The starting design is an antibody Fv that sits against the loops and a neighboring helix of acylphosphatase, using CDR-H2 and CDR-H3 of its heavy chain (HC) and CDR-L3 of its light chain (LC). Binding has not been measured, and all structures and effects described here are computed predictions.

Target sequence: MNKRIEAIIHGRVQGVAFRYYTDKQARLLGLCGWVANRPDGTVRVVAEGPEPNLRKFAEWLHQGPPAARVDFVDLNWLDATGEFRDFTIRG

Starting design: VH: QVQLVQSGAEVKKPGASVKVSCKASGYTFIDNIMNWVRQAPGQGLEWMGDIALADSDPQYDKKFQGRVTMTRDTSISTAYMELSRLRSDDTAVYYCARANLLSRINSSMDVWGQGTTVTVSS VL: DIQMTQSPSFLSASVGDRVTITCRASQGISKDLAWYQQKPEKAPKRLIYAASKLQSGVPSRFSGSGSGTEFTLTISSLQPEDFATYYCQQVKDQYDTFGQGTKLEIK

Numbering is sequential along each chain, and residues without an HC or LC label belong to the target. CDR-H2 covers the target from Gln14 to Tyr20, with HC Asp55 and HC Asp57 forming salt bridges to Arg19. HC Leu101 rests against Val16 and Ala17, and LC Asp96 pairs with Arg12. HC Arg104 and LC Lys92 both place a positive charge near Arg69.

The first mutant carries HC A54I, at an alanine that lies against Tyr20 in the target helix. The mutation is predicted to improve binding. Isoleucine keeps the contact and probably covers the aromatic ring better than a methyl group can. Elsewhere, HC Arg104 gains a backbone hydrogen bond with Pro66, while HC Asp55 loses its bonds to Arg19. This mutant becomes the parent, the best design so far, from which further mutants are made and against which they are compared.

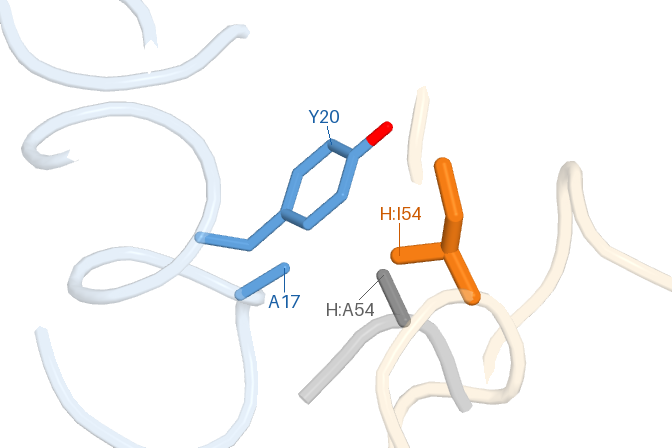
HC A54I beside target Ala17 and Tyr20, with the old side chain in gray, the new one in orange and target residues in blue. Each close-up shows one of several predicted models, with close polar atoms joined by dashes; the text follows the consensus of the predictions, so the two can differ.

HC D55E and LC D96E lengthen two acidic side chains, the first touching Ala17 and Tyr20 and the second paired with Arg12. The combination is computed to be neutral, and the parent is retained. HC Glu55 reaches Arg19 and the Tyr20 backbone, and LC Glu96 preserves the salt bridge. The added polar contacts bring no evident net benefit.

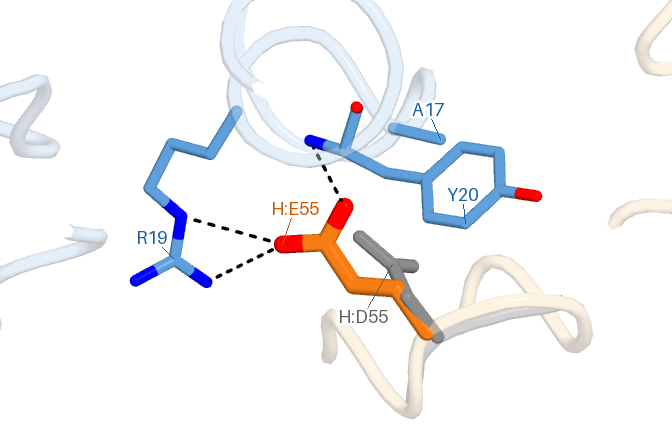
HC D55E with target Ala17, Arg19 and Tyr20.

The next mutant combines HC D57W and HC R104T. HC Asp57 bonds to Arg19, Asn37 and the Ala17 backbone, while HC Arg104 contacts Pro66, Ala67 and Arg69. This mutant greatly underperforms the parent in silico and cannot be placed reliably on the target. Exchanging a small carboxylate for an indole in a polar site is a plausible cause, although the lost arginine may also matter.

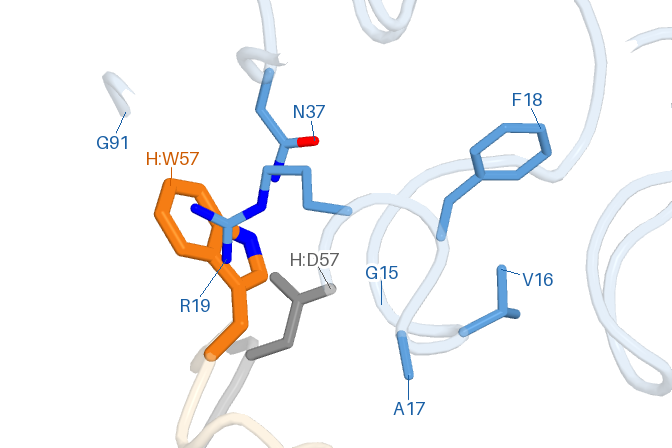
HC D57W with target Gly15 to Arg19 and Asn37.

HC A52G removes a methyl group that touches Ala17, and the accompanying HC D57H replaces the acidic partner of Arg19 and Asn37. Together they are computed to be strongly unfavorable, with no dependable binding mode. Histidine lacks the negative charge that complements Arg19, and glycine may loosen the loop, but their effects cannot be separated.

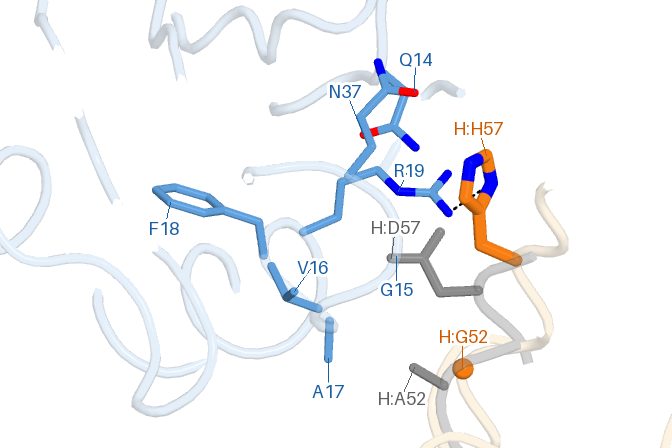
HC D57H and HC A52G with target Gln14 to Arg19 and Asn37.

HC Q59Y and HC L101W introduce two aromatic rings. In the parent, HC Gln59 hydrogen-bonds to the Gln14 backbone and touches Gly15, while HC Leu101 lies on Val16 and Ala17 and shares a backbone hydrogen bond with Ala67. The pair is predicted to impair binding severely. No well-defined complex emerges, perhaps because one or both rings are too large so near the target backbone.

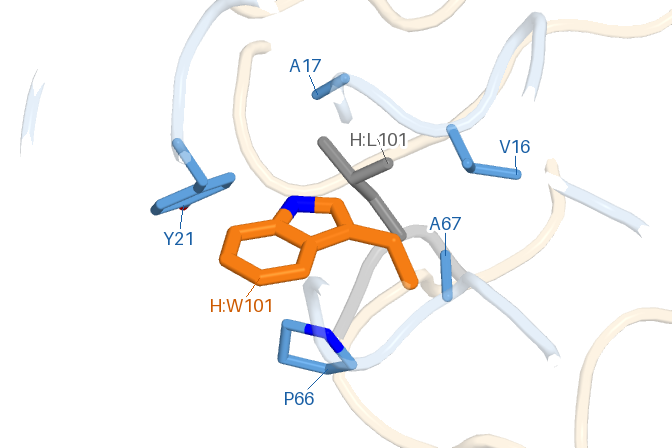
HC L101W with target Val16, Ala17, Tyr21, Pro66 and Ala67.

The single mutation HC A52K replaces the alanine facing Ala17. It is computed to be highly unfavorable and leaves the position of the Fv uncertain. Here the effect belongs to one residue. A long, positively charged side chain probably finds too little room, and it may also be repelled by nearby Arg19.

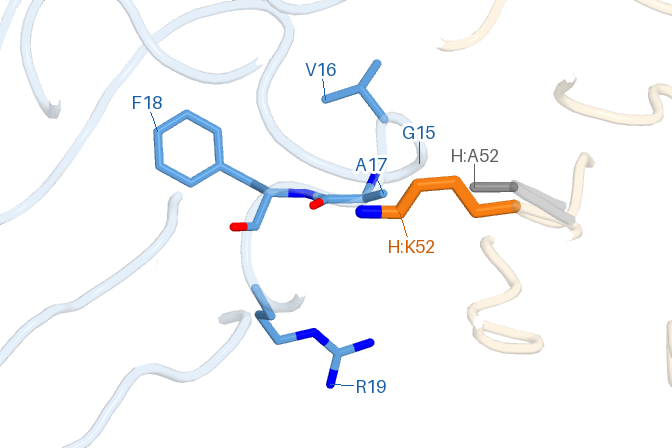
HC A52K, superimposed on the parent's pose, with target Gly15 to Arg19.

In CDR-L3, LC D93G and LC Q94S shorten adjacent residues. LC Asp93 hydrogen-bonds to Arg12 through its backbone, and LC Gln94 only grazes Gly11, Arg12, Gln14 and Gly41. Predicted binding is essentially unchanged, so the parent stays. The backbone bond survives, HC Asp50 gains a salt bridge with Arg12, and HC Asp57 engages Gly15. Neither original side chain appears essential.

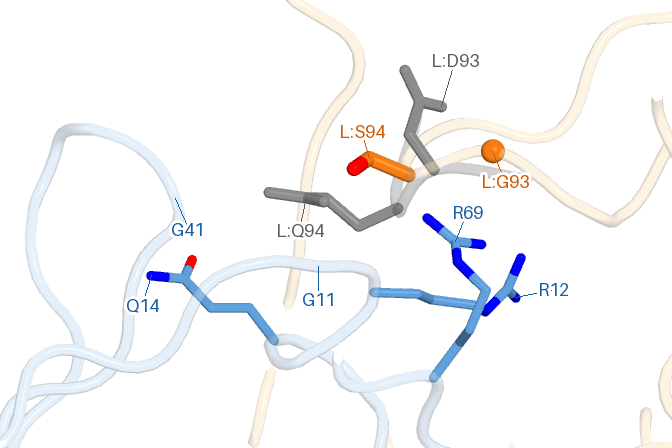
LC Q94S and LC D93G with target Gly11, Arg12, Gln14, Gly41 and Arg69.

HC N100I alters a residue in marginal contact with Ala67, and LC D96Y replaces the salt-bridge partner of Arg12. In silico, the double mutant underperforms by a wide margin. Its placement is too uncertain for contacts to explain the result, which could reflect a distorted CDR-H3, a poorly accommodated tyrosine, or both.

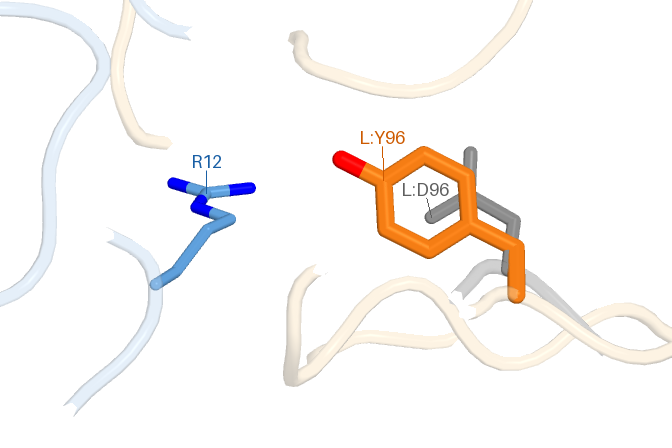
LC D96Y with target Arg12.

HC I33V and HC L102F exchange hydrophobic residues for others of different size. HC Ile33 brushes Gly15 and Val16, and HC Leu102 makes similarly light contact with Tyr21 and Pro66. The mutations are predicted to impair binding greatly, and no reliable complex is obtained. Such slight original contacts do not account for the loss.

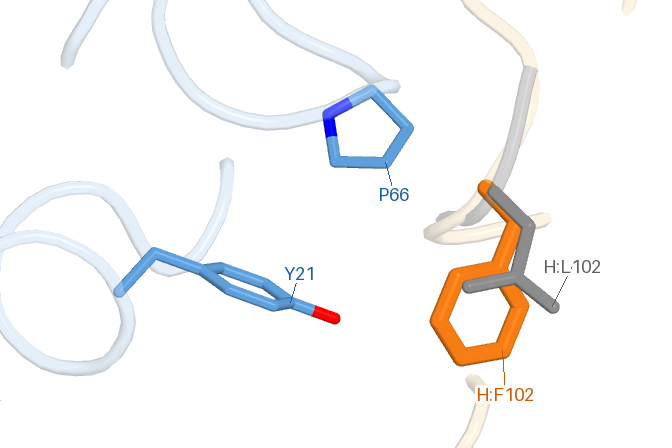
HC L102F with target Tyr21 and Pro66.

Another mutant pairs HC A52L, opposite Ala17, with HC N100G, just within reach of Ala67. It is computed to be strongly unfavorable and has no settled orientation on the target. Leucine may crowd the site, as suggested for lysine, though added flexibility in CDR-H3 could contribute.

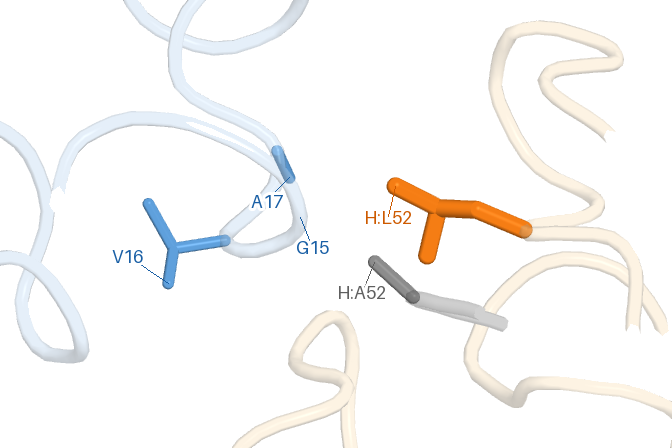
HC A52L with target Gly15, Val16 and Ala17.

LC D93G and LC D96F replace two aspartates that engage Arg12, through a backbone hydrogen bond and a salt bridge respectively. This mutant far outperforms the parent in silico and takes its place. LC Phe96 lies against Arg12, LC Gly93 keeps only a faint contact, and HC Asp50 now supplies the salt bridge. HC Ile33 also settles onto Val16, while HC Arg104 shifts away from Ala67.

Because LC D93G and the HC Asp50 bridge also occur in a neutral mutant, phenylalanine is the likelier contributor, although it is not tested alone. Arginine has an aliphatic stem and a flat guanidinium group, so it can rest on a nonpolar neighbor while pairing with an acid. The earlier tyrosine mutant may differ because of its hydroxyl group or its accompanying HC N100I.

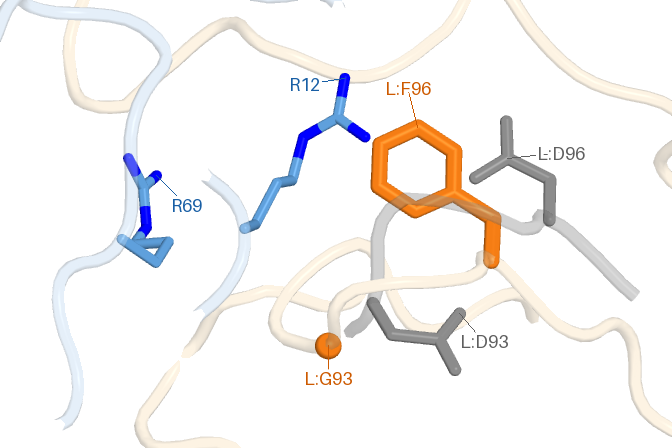
LC D93G and LC D96F with target Arg12 and Arg69.

HC L102I and HC R104M are made in this new parent, where HC Leu102 skims Tyr21 and Pro66. HC Arg104 lies along Gln63 and Pro66, hydrogen-bonds to the backbone of Gly64 and Pro65, and bonds to Arg69 through its own backbone. The pair is predicted to impair binding substantially. HC Ile102 remains peripheral, whereas HC Met104 retains only the Pro66 contact. The missing hydrogen bonds are the probable cause, since a methionine side chain cannot donate to backbone carbonyls.

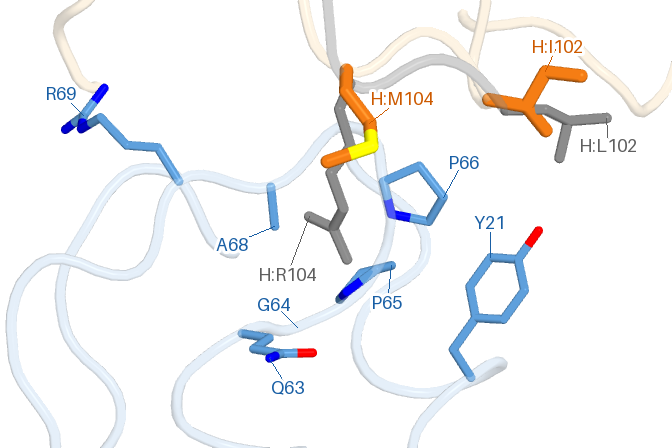
HC R104M and HC L102I with target Tyr21, Gln63 to Pro66, Ala68 and Arg69.

HC P58T changes a proline at the fringe of Gln14 and Gly15, and LC F96L changes the ring lying on Arg12. The combination is computed to be favorable and is carried forward as the parent. HC Thr58 still makes little contact and LC Leu96 stays against Arg12, while HC Asp57 gains contact with Gln14 and the LC Val91 backbone bonds to Arg12. An aromatic ring thus appears unnecessary at LC position 96. The gain may come from a more pliable CDR-H2, a better fit around Arg12, or both.

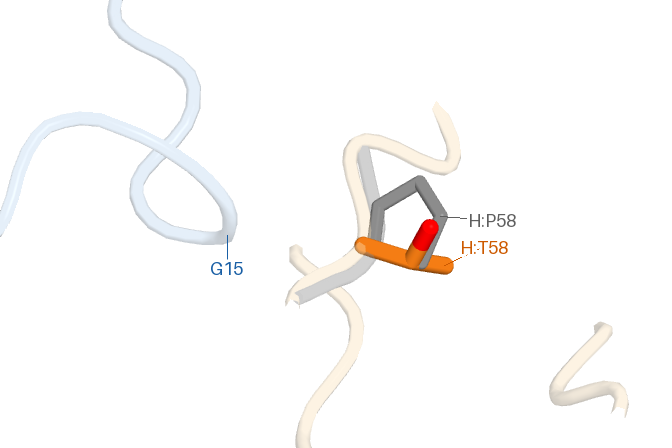
HC P58T with target Gly15.

HC D55M and HC R104I make two charged positions nonpolar. The aspartate touches Ala17 and Tyr20, and the arginine bonds to the backbone of Gly64 and Pro65. The mutant underperforms heavily in silico. HC Met55 adds contacts with Arg19 and Ile89, but HC Ile104 keeps only Pro66 and the backbone bond to Arg69, and HC Ser107 loses its hydrogen bond to Arg69. This again suggests that nonpolar contact cannot replace the arginine's hydrogen bonds.

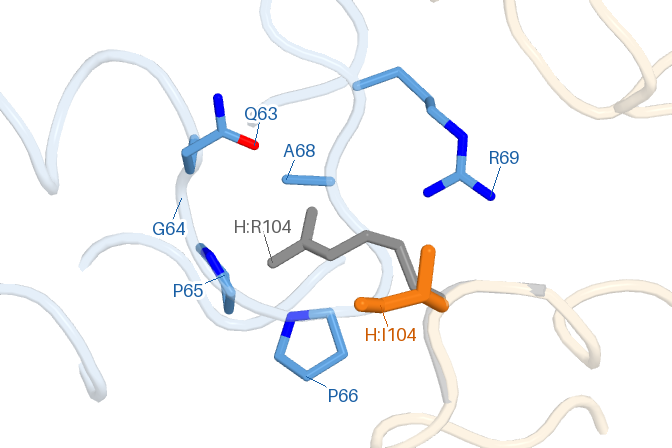
HC R104I with target Gln63 to Pro66, Ala68 and Arg69.

HC I33V and HC A52G each remove one carbon, from an isoleucine touching Val16 and an alanine touching Val16 and Ala17. The change is computed to be very unfavorable. HC Val33 no longer reaches Val16, and HC Gly52 trades its packing for a backbone hydrogen bond with Gly15. HC Asp57 also loses its bonds to the Val16 and Ala17 backbone, so these nonpolar contacts may help hold it in position.

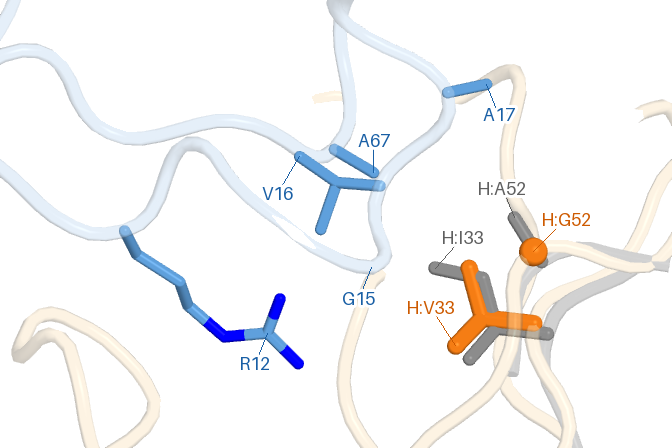
HC A52G and HC I33V with target Arg12, Gly15 to Ala17 and Ala67.

HC D57K is tested together with HC L102H. The aspartate bonds to Arg19, Asn37 and the backbone from Gly15 to Ala17, while the leucine lightly meets Tyr21 and Pro66. These mutations are predicted to impair binding sharply, leaving no trustworthy bound arrangement. Charge reversal is the likelier cause, as lysine complements neither backbone NH groups nor Arg19, but a histidine effect is not excluded.

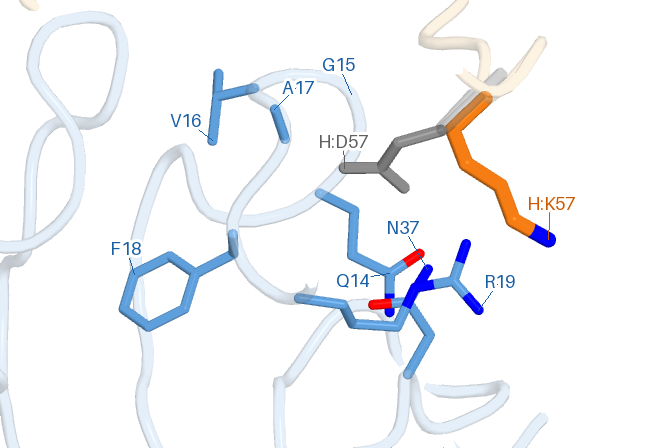
HC D57K with target Gln14 to Arg19 and Asn37.

HC I33P and LC G93P place prolines at a residue resting on Val16 and another at the edge of Arg12. The mutant severely underperforms in silico, and its interface is unresolved. Proline restricts the backbone and removes an amide hydrogen, which could distort either loop.

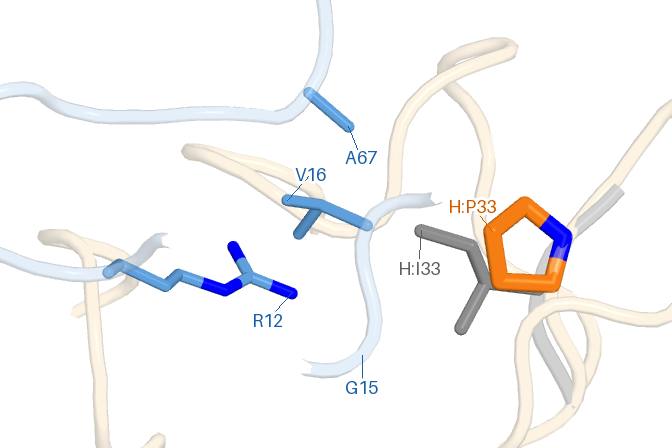
HC I33P, superimposed on the parent's pose, with target Arg12, Gly15, Val16 and Ala67.

The best design overall carries HC A54I, HC P58T, LC D93G and LC D96L relative to the start. It far outperforms the starting design in silico, and its interface is predicted with confidence.

Final design: VH: QVQLVQSGAEVKKPGASVKVSCKASGYTFIDNIMNWVRQAPGQGLEWMGDIALIDSDTQYDKKFQGRVTMTRDTSISTAYMELSRLRSDDTAVYYCARANLLSRINSSMDVWGQGTTVTVSS VL: DIQMTQSPSFLSASVGDRVTITCRASQGISKDLAWYQQKPEKAPKRLIYAASKLQSGVPSRFSGSGSGTEFTLTISSLQPEDFATYYCQQVKGQYLTFGQGTKLEIK

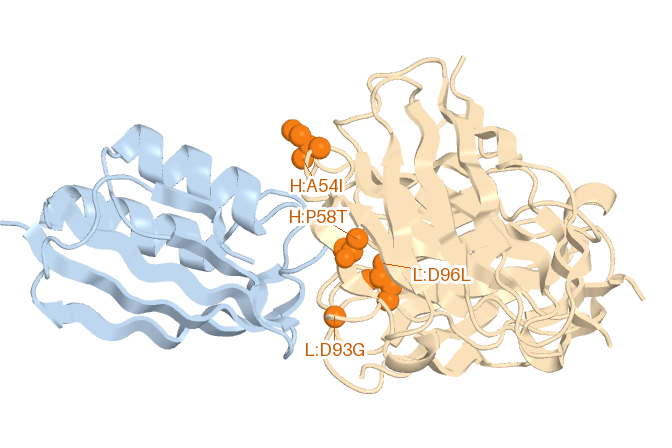
The final complex, with the target in pale blue, the Fv in pale orange and the side chains that differ from the start as orange spheres.

The predictions favor a binder that fits closely around the target segment from Gln14 to Tyr20. At its center is a small acid, HC Asp57, which accepts hydrogen bonds from the Gly15 to Ala17 backbone and engages Arg19 and Asn37. Around it, nonpolar side chains of matched size, HC Ile33, HC Ala52 and HC Leu101, cover Val16 and Ala17. Against Tyr20, isoleucine is preferred to alanine at HC position 54, the only gain traced to a single mutation.

At Arg12, the predictions favor a nonpolar residue such as leucine or phenylalanine at LC position 96, with HC Asp50 providing the countercharge. The loop from Gln63 to Pro66 appears to need a long hydrogen-bond donor, HC Arg104, despite the like charge of Arg69. That target arginine is met by LC Asp32 and HC Ser107, while LC Lys92 pairs with Asp71.

The predictions disfavor lysine at HC position 52. On the less direct evidence of double mutants, they also argue against replacing HC Asp57 or HC Arg104, changing the size of HC Ala52, shortening HC Ile33, placing large rings at HC positions 59, 101 or 102, and introducing prolines at HC position 33 and LC position 93.